# A two-helix minibinder against a Pichia ADF-H domain

The starting design is a 76-residue minibinder that lays two helices against an ADF-H domain-containing protein from Pichia. All structures here are computed, and every change in binding comes from a model's assessment of a predicted interface, not from measurement.

Target: MPEVLLTTQARKTKMSQAICSIPAETKQQLRKFRLTPIKQSSRTIKTQIYKINKNEQTLQLEESLELEDLEELVEELPDNTPCFVLMNYGYTKPDGRYVSPLVGVYWRPNTAQGQIKMMYAASVELFKKEVGCNLWLECSDEEDIPDLKREIEK

Starting design: DDEEEEEEEEEEFRRQLQKFQKLYQHYRKELLERIEEAQRRGNRKRARKLRKDLKSLQKFYEKYLRKFLKAFAASR

Predicted structure:
């Protein structure tokens, strides 16, 4: 019975889990961020940037920010390295309701090294499942980052 | 029922393997194109750097392909 159970779990191992792991600390940070109470403020986009530590092959929280708009996010994105961005994106709908969907953005600039780009691309599924975003977006050009507003605020 | 579950797991393995292979070929092609461009422009330093990047990509792919294939073979 133990041998059968181990075999079954080995078959369910995903490629992304073999390449990168999410430490317990990072999982706790993600859970706390996902459960952040919704409240209106002068800065409405609560933002976290996650990166893969290449040497440890672990996904780690790099930065926590509060932004007024997506143009401010452009200034925080690395030029030559991918990252995962997670946002509690607060905004007021046209009908007056204030909402804050959980939005994930895979930043994948074309200038990144090939190995690094592949490592992130192979880890996307792992991050998405751990986070459980309402909306997942991908972007490779900083000029397109402000345009994500239309996708988020539909 | 046990045969259906195994068939579904093999199909999922094949899908994951195909995605991994497509990712590798995509970035390999991108690097080869950038190397060719650097060579056409006579930029030997950039071409050398890109070839090192290509070697790193290939080693990464081969390492995890082997790990993934071993895990699947052990589960059979």
């Amino acid at each position: 019975m133990p041998e059968v159970l181990l075999t079954t779990q080995a078959r369910k191992t995903k490629m992304s889990q073999a390449i990168c792991s999410i430490p317990a600390e990072t999982k706790q940070q993600l859970r706390k961020f996902r459960l952040t109470p919704i409240k209106q403020s002068s800065r409405t986009i609560k933002t976290q940037i996650y990166k893969i530590n290449k040497n440890e092959q672990t996904l780690q929280l790099e930065e926590s920010l509060e932004l007024e708009d997506l143009e401010e996010l452009v200034e925080e994105l690395p030029d030559n390295t991918p990252c995962f961005v997670l946002m509690n994106y607060g905004y007021t709908k046209p009908d007056g309701r204030y909402v804050s969907p959980l939005v994930g953005v895979y930043w994948r600039p074309n200038t990144a090294q090939g190995q690094i780009k592949m490592m992130y691309a192979a880890s996307v599924e792992l991050f998405k499942k751990e986070v459980g975003c309402n909306l997942w977006l991908e972007c490779s050009d900083e000029e397109d980052i402000p345009d994500l507003k239309r996708e988020i605020e539909k | 029922d046990d045969e259906e579950e195994e068939e579904e797991e093999e199909e999922e393995f094949r899908r994951q393997l195909q995605k991994f292979q497509k990712l590798y070929q995509h970035y390999r092609k991108e690097l080869l194109e950038r190397i060719e461009e650097a060579q056409r422009r006579g930029n030997r330093k950039r071409a050398r750097k890109l070839r090192k990047d290509l070697k790193s990509l290939q080693k990464f792919y081969e390492k995890y392909l082997r790990k993934f294939l071993k895990a699947f073979a052990a589960s059979r």

The binder spans two helical stretches of the target. At one, binder F20, L23, Y24 and Y27 from helix 1 and L57 and F60 from helix 2 gather around target M118, while binder E30 forms a salt bridge with target K117. At the other, binder Q16, F20 and F68 meet target M15. Between them, binder Y64 rests on a target loop and hydrogen-bonds to target Q57 on a strand.

Each round edits the template, the best design so far, and is compared with it. Edited positions always belong to the binder.

## The M118 patch and its surroundings

Round 1 makes L23M/Y27W/A74S. L23 packs on target M118, A121 and A122, Y27 lies against target K117 and M118, and A74 has no steady contact. The variant is predicted to bind much less strongly, and the starting design remains the template. The model cannot place the variant confidently. A longer methionine and a broader tryptophan may crowd the target helix, but the three edits cannot be separated.

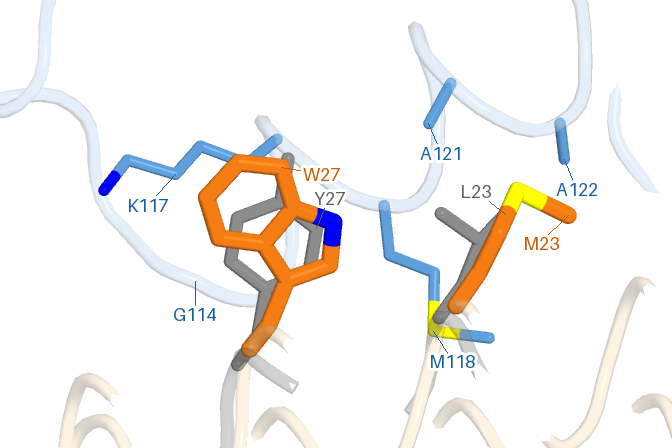
L23M and Y27W near target K117, M118, A121 and A122, with old side chains gray, new ones orange and target residues blue, as in all close-ups. These views use one predicted model apiece and draw its polar contacts as dashes; the text follows the consensus of the predictions, so the two can differ.

Round 2 makes E6A/Y61L. E6 only grazes target R11, and Y61 only grazes target M118. With this pair, predicted binding weakens sharply. Neither new residue keeps a steady contact, and the binder shifts, parting its L57 from target Q115 and breaking the hydrogen bond from its Y64 to target Q57. The ring of Y61 may support the arrangement more than its slight contact suggests.

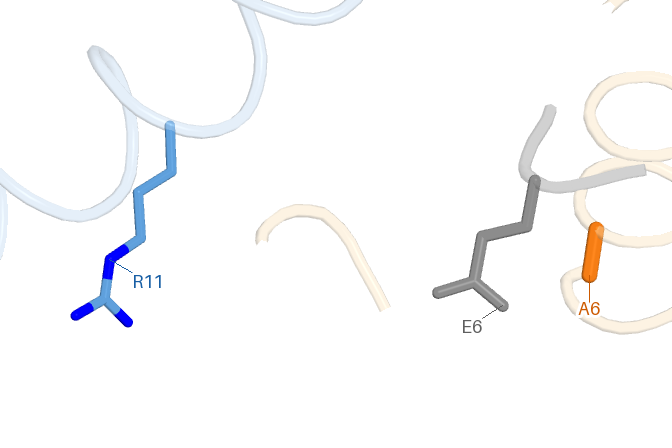
E6A beside target R11.

Round 3 makes Y27Q/Y64F. Y27 covers target K117 and M118, while Y64 covers target A18 and I19 and hydrogen-bonds to target Q57. The predicted consequence is much worse binding, with no reliable pose. Glutamine gives up an aromatic face and phenylalanine gives up a hydroxyl, and either loss could contribute.

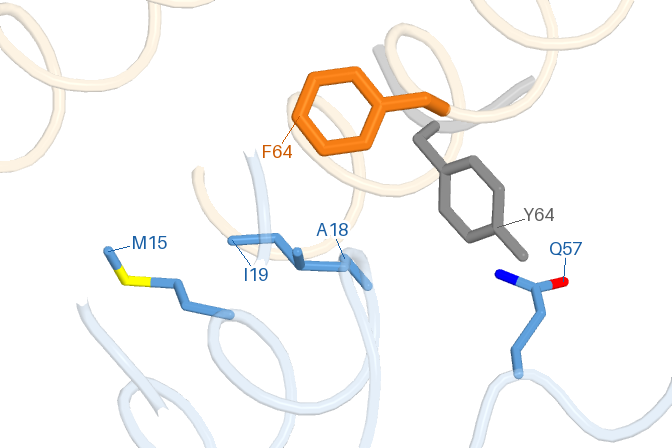
Y64F among target M15, A18, I19 and Q57.

Round 4 makes E9L/E30D. E9 brushes target R11 and K12, and E30 pairs with target K117. The model judges the change inconsequential, so the template stays. L9 packs on target R11, while the shorter D30 barely reaches target K117. In a shifted pose, binder E8 gains a salt bridge to target K12, but binder Q16 and Y64 lose their hydrogen bonds. Gains and losses seem to cancel.

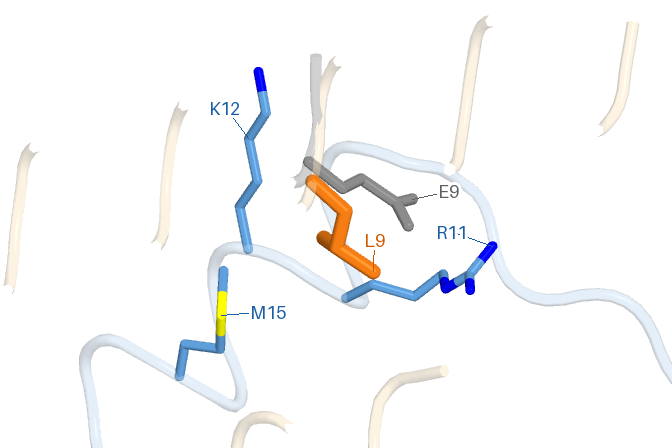
E9L near target R11, K12 and M15, with the old binder laid onto the new pose.

Round 5 makes Q16F/L57F/F60I. Q16 touches target K14 and hydrogen-bonds to the backbone of target M15. L57 and F60 share target Q115 and M118, and F60 also reaches target I19 and M119. The variant is expected to bind far less strongly, and its placement is uncertain. Moving an aromatic ring from position 60 to 57 may spoil the fit in the middle of the interface, though Q16F could also be responsible.

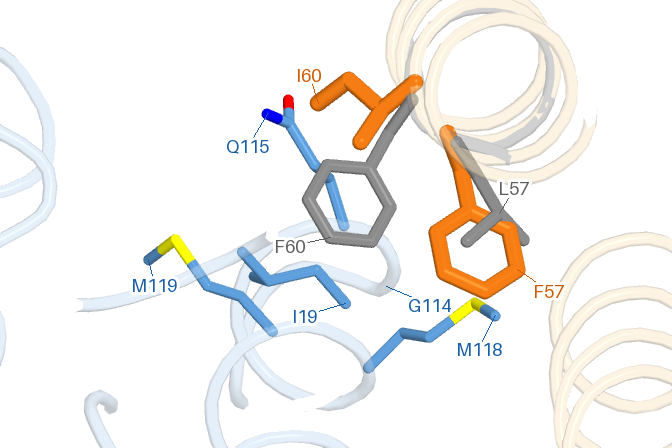
F60I and L57F near target I19, Q115, M118 and M119, with the variant laid onto the earlier design's pose.

## The I19 loop and the helices on either side

Round 6 makes E6R/Y64P. E6 skims target R11, and Y64 contacts target A18, I19 and Q57. With these edits, predicted binding holds steady, and neither is kept. R6 has no stable partner, and P64 retains only the packing on target I19. Proline usually strains a helix, so this tolerance is surprising, but it suggests that position 64 needs no aromatic ring.

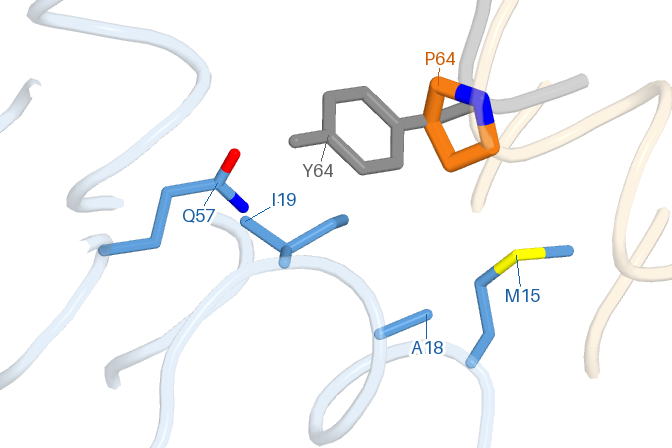
Y64P among target M15, A18, I19 and Q57.

Round 7 makes F20Y/L31Y/D53S. F20 bridges target M15, I19 and M118, and L31 barely meets target G114. D53 packs on target Q113 and hydrogen-bonds to the backbone of target G114. Here computed binding worsens greatly, and no dependable pose emerges. Possible causes include a hydroxyl forced among nonpolar side chains, extra bulk at position 31 and the loss of a carboxylate at the start of the target helix.

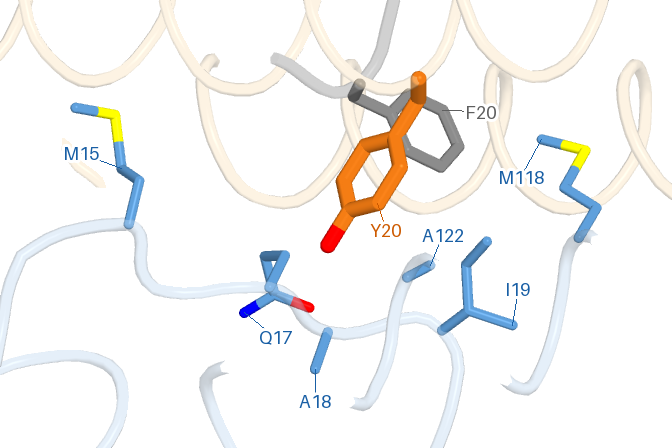
F20Y among target M15, I19, M118 and A122.

Round 8 makes E30R/A74S. E30 holds the salt bridge to target K117, and A74 has no lasting partner. The computed verdict is strongly detrimental. R30 only brushes target N110, and S74 finds no steady contact. Charge reversal is a plausible cause, since it adds a positive group where binder R34 already sits close to target K117. A74S, however, is never tested alone.

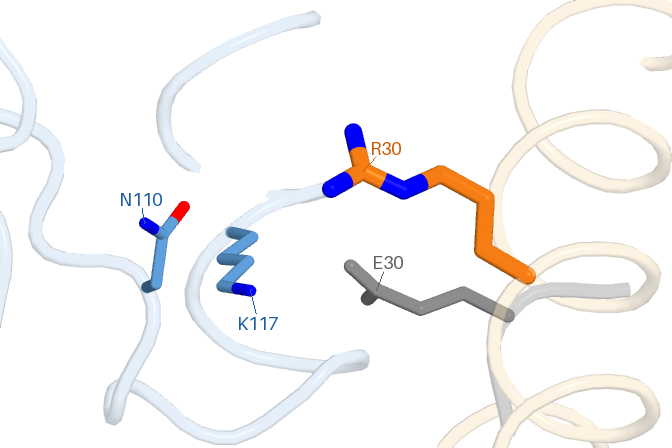
E30R near target N110 and K117.

Round 9 makes Q16L/F68I. Q16 contacts target K14 and the backbone of target M15, and F68 packs on that methionine. The variant is predicted to bind about as strongly, and is set aside. L16 packs on target M15, while I68 meets target I19. As the pose shifts, binder F72 reaches target M15, but binder F20, L57 and F60 each lose some packing, which looks like an even trade.

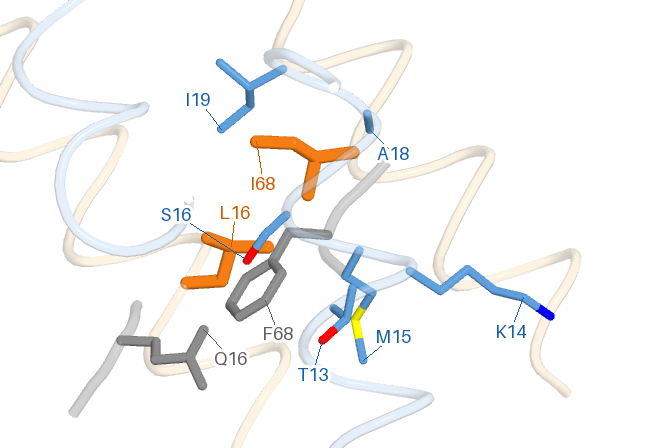
Q16L and F68I near target K14, M15, S16, A18 and I19.

Round 10 makes E9L/Y64N. E9 lies at the fringe of target R11 and K12, and Y64 spans target A18, I19 and Q57. With this combination, predicted binding improves, and the variant becomes the template. L9 packs on target R11 and M15, and N64 keeps both the I19 contact and the hydrogen bond to Q57. The pose shifts, bringing binder E12 and F13 onto target M15, while binder F20 leaves that residue and binder F60 leaves target I19. The compact amide may let the helices settle differently without giving up a polar link. E9L brings no net gain in round 4, so its partner edit appears to matter.

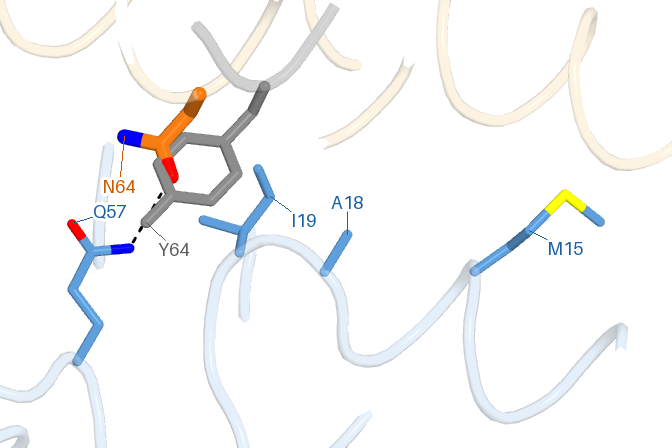
Y64N among target M15, A18, I19 and Q57.

## Along the K117 and M118 helix

Round 11 makes Y27S/R76I. In the new template, Y27 packs on target K117, M118 and A121, and the terminal R76 grazes target R11. Binding is expected to worsen markedly, and the edits are dropped. S27 scarcely reaches target M118, I76 has no steady contact, and binder L9 and L57 lose packing too. Serine probably leaves bare a surface that the ring covers, in keeping with the poor showing of the Y27Q variant.

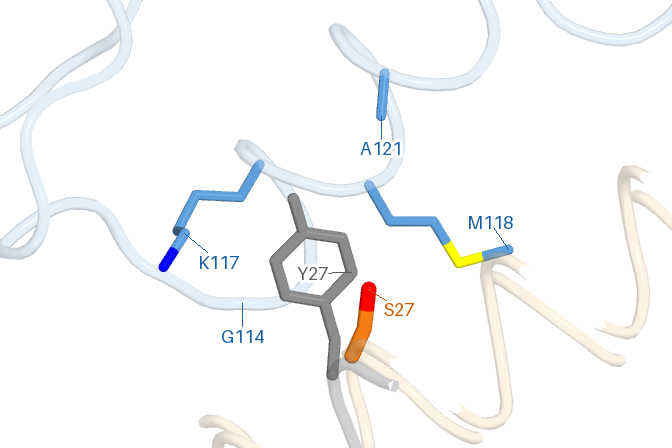
Y27S near target K117, M118 and A121.

Round 12 makes Y27F/S56D/F60W. Y27 lies on target K117, M118 and A121, S56 brushes target Q115, and F60 packs on target Q115, M118 and M119. The model finds the change beneficial, and all three edits enter the template. F27 keeps the tyrosine's contacts, and D56 stays peripheral. W60 keeps the old packing, extends to target I19 and hydrogen-bonds to target Q57, while binder Y61 settles against target M118. An indole offers both a larger nonpolar face and an NH donor, making F60W the likeliest contributor, although no variant isolates it.

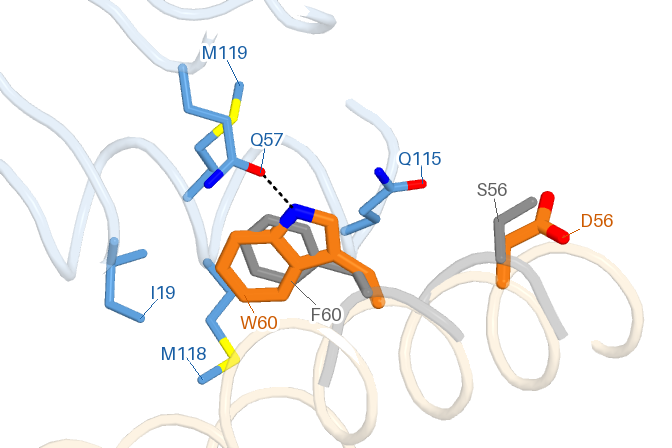
F60W and S56D near target I19, Q57, Q115, M118 and M119.

## Around target M15 and R11

Round 13 makes F13H/Q16L. F13 packs on target M15, and Q16 now packs on target M15 and S16. The variant is predicted to bind less strongly, so the template stands. Both new residues still touch target M15, but binder E12 loses it, and binder E8 loses its salt bridge to target K12. The more polar histidine may be a poorer neighbor for methionine than phenylalanine is.

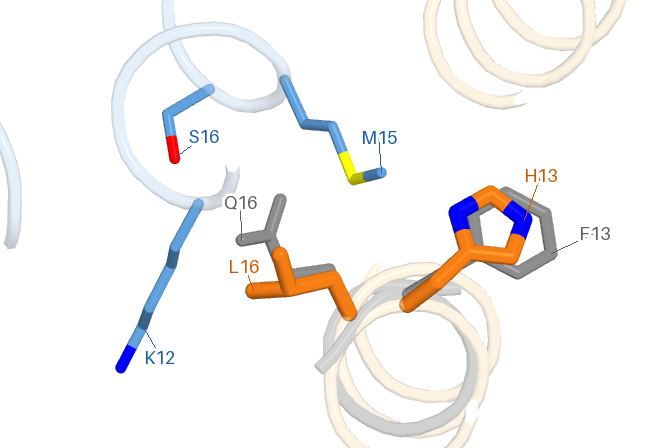
Q16L and F13H near target K12, M15 and S16.

Round 14 makes Q16L/F68L. Q16 again starts on target M15 and S16, while F68 by now only skims target M15, A18 and I19. With these edits, predicted binding improves, and both are carried forward. L16 keeps the glutamine's partners, and L68 makes only light contact. Binder A71 reaches target M15 and binder R15 forms a salt bridge with target E125, although binder L9 slips off the methionine. A smaller residue at 68 may let helix 2 sit closer. Q16L has now appeared in level, weaker and stronger predictions, so its value seems to depend on context.

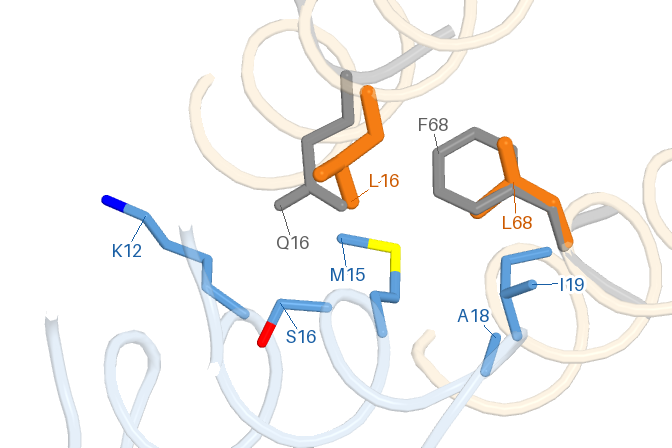
Q16L and F68L near target M15, S16, A18 and I19.

Round 15 makes L68F/F72L. L68 lightly touches target M15 and A18, and F72 packs on target M15. The modelled consequence is far weaker binding, and the template is retained. The restored F68 packs on target M15 and A18, but L72 loses steady contact, and binder E12 comes away from target K12 and M15. A ring at 68 apparently cannot replace one at 72.

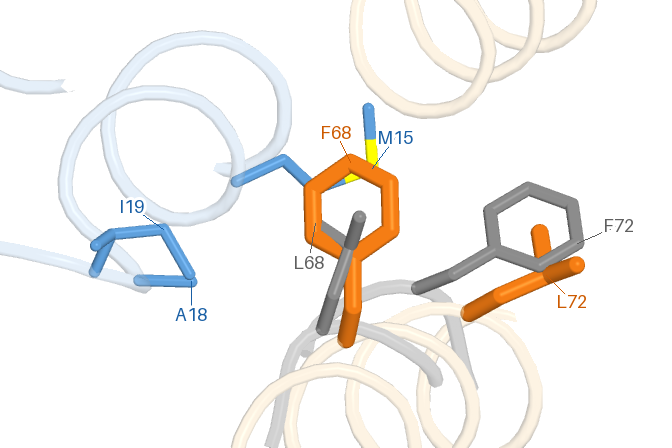
L68F and F72L near target M15, A18 and I19.

Round 16 makes Y24N/S75L. Y24 packs on target M118, and S75 packs on target M15 while making a backbone hydrogen bond to target R11. The computed verdict is little change, and neither edit is adopted. N24 still contacts target M118. L75 keeps the serine's interactions and adds packing on target R11 and K14, while binder A71 loses target M15. Both positions seem tolerant, though opposing effects could be hidden.

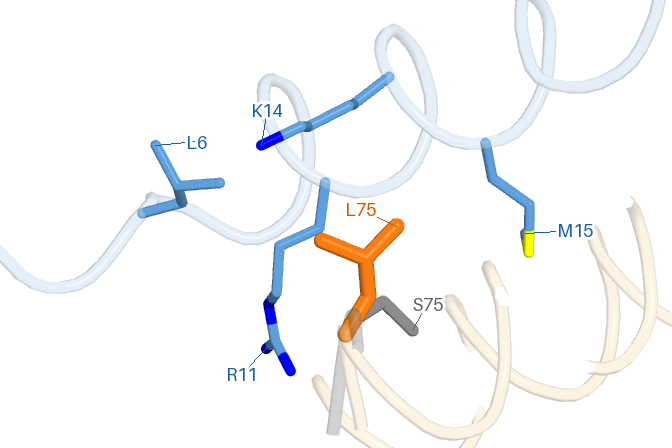
S75L near target R11, K14 and M15.

Round 17 makes E8K/E12I/L68P. E8 packs on target T8, E12 packs on target K12 and M15, and L68 grazes target M15 and A18. The variant is expected to bind much less strongly and is discarded. K8 and I12 make no steady contact, P68 barely meets target A18, and binder R15 and K19 both lose salt bridges to target E125. Making helix 1 less acidic beside target R11 and K12 may push it away. Proline could also distort helix 2, although it is tolerated at 64.

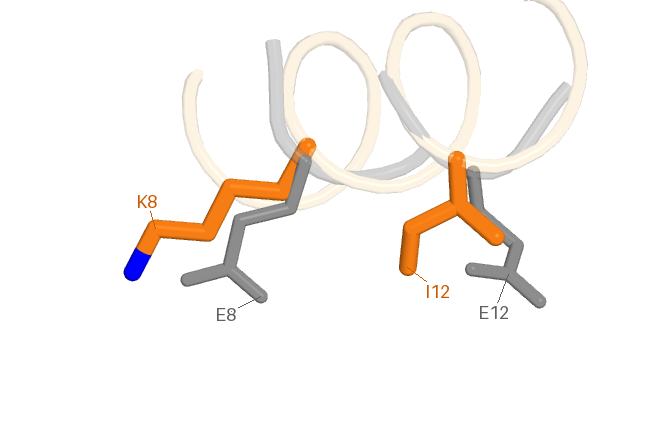
E12I and E8K with the old binder laid onto the new pose, where no target residue is close enough to be drawn.

Round 18 makes K19T/F72Y/R76Q. K19 pairs with target E125, F72 packs on target M15, and R76 brushes target R11. With this set, predicted binding holds steady, and the template is unchanged. T19 gives up the salt bridge, Y72 keeps the methionine contact, and Q76 stays marginal. The ring at 72 seems to accept a hydroxyl, and binder R15 may be partner enough for target E125.

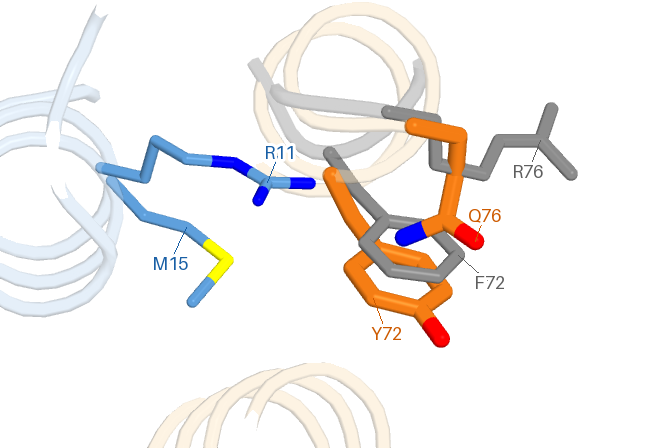
F72Y and R76Q near target R11 and M15.

## The assembled interface

The best design is the template from round 14, carrying E9L/Q16L/Y27F/S56D/F60W/Y64N/F68L. It is predicted to bind far better than the start, with a confidently modelled interface.

Final design: DDEEEEEELEEEFRRLLQKFQKLYQHFRKELLERIEEAQRRGNRKRARKLRKDLKDLQKWYEKNLRKLLKAFAASR

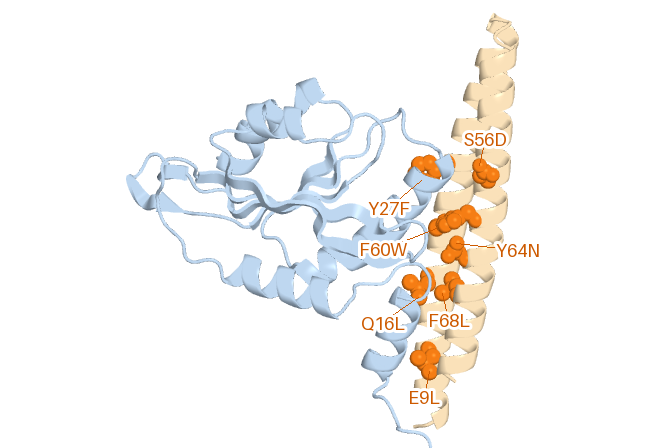
The whole final complex, with the target pale blue, the binder pale orange and side chains that differ from the start as orange spheres.

## What this target wants

The predictions favor nonpolar cover over two target methionines. Binder F20, L23, F27, L57, W60 and Y61 enclose target M118. Position 27 does best with a single six-membered ring, and position 60 with a tryptophan that also reaches target I19 and Q57. Around target M15, the favored arrangement has leucine at binder positions 16 and 68 and aromatic rings at 13 and 72.

At the edges, the predictions favor a compact hydrogen-bonding residue at binder position 64 for target Q57, binder D53 against the backbone of target G114, and an acid at 30 near target K117. Binder E8 and E12 suit the basic stretch at target R11 and K12, where binder L9 also packs, and binder R15 complements target E125. Binder positions 19, 24 and 75 appear more forgiving.

Changes to avoid, on these predictions, are small polar residues, glutamine or tryptophan at binder position 27, a positive charge at 30, loss of the acids at 8 and 12, and aliphatic replacements for the rings at 60, 61 and 72. Every round combines edits, so these preferences are inferences about side chains acting together.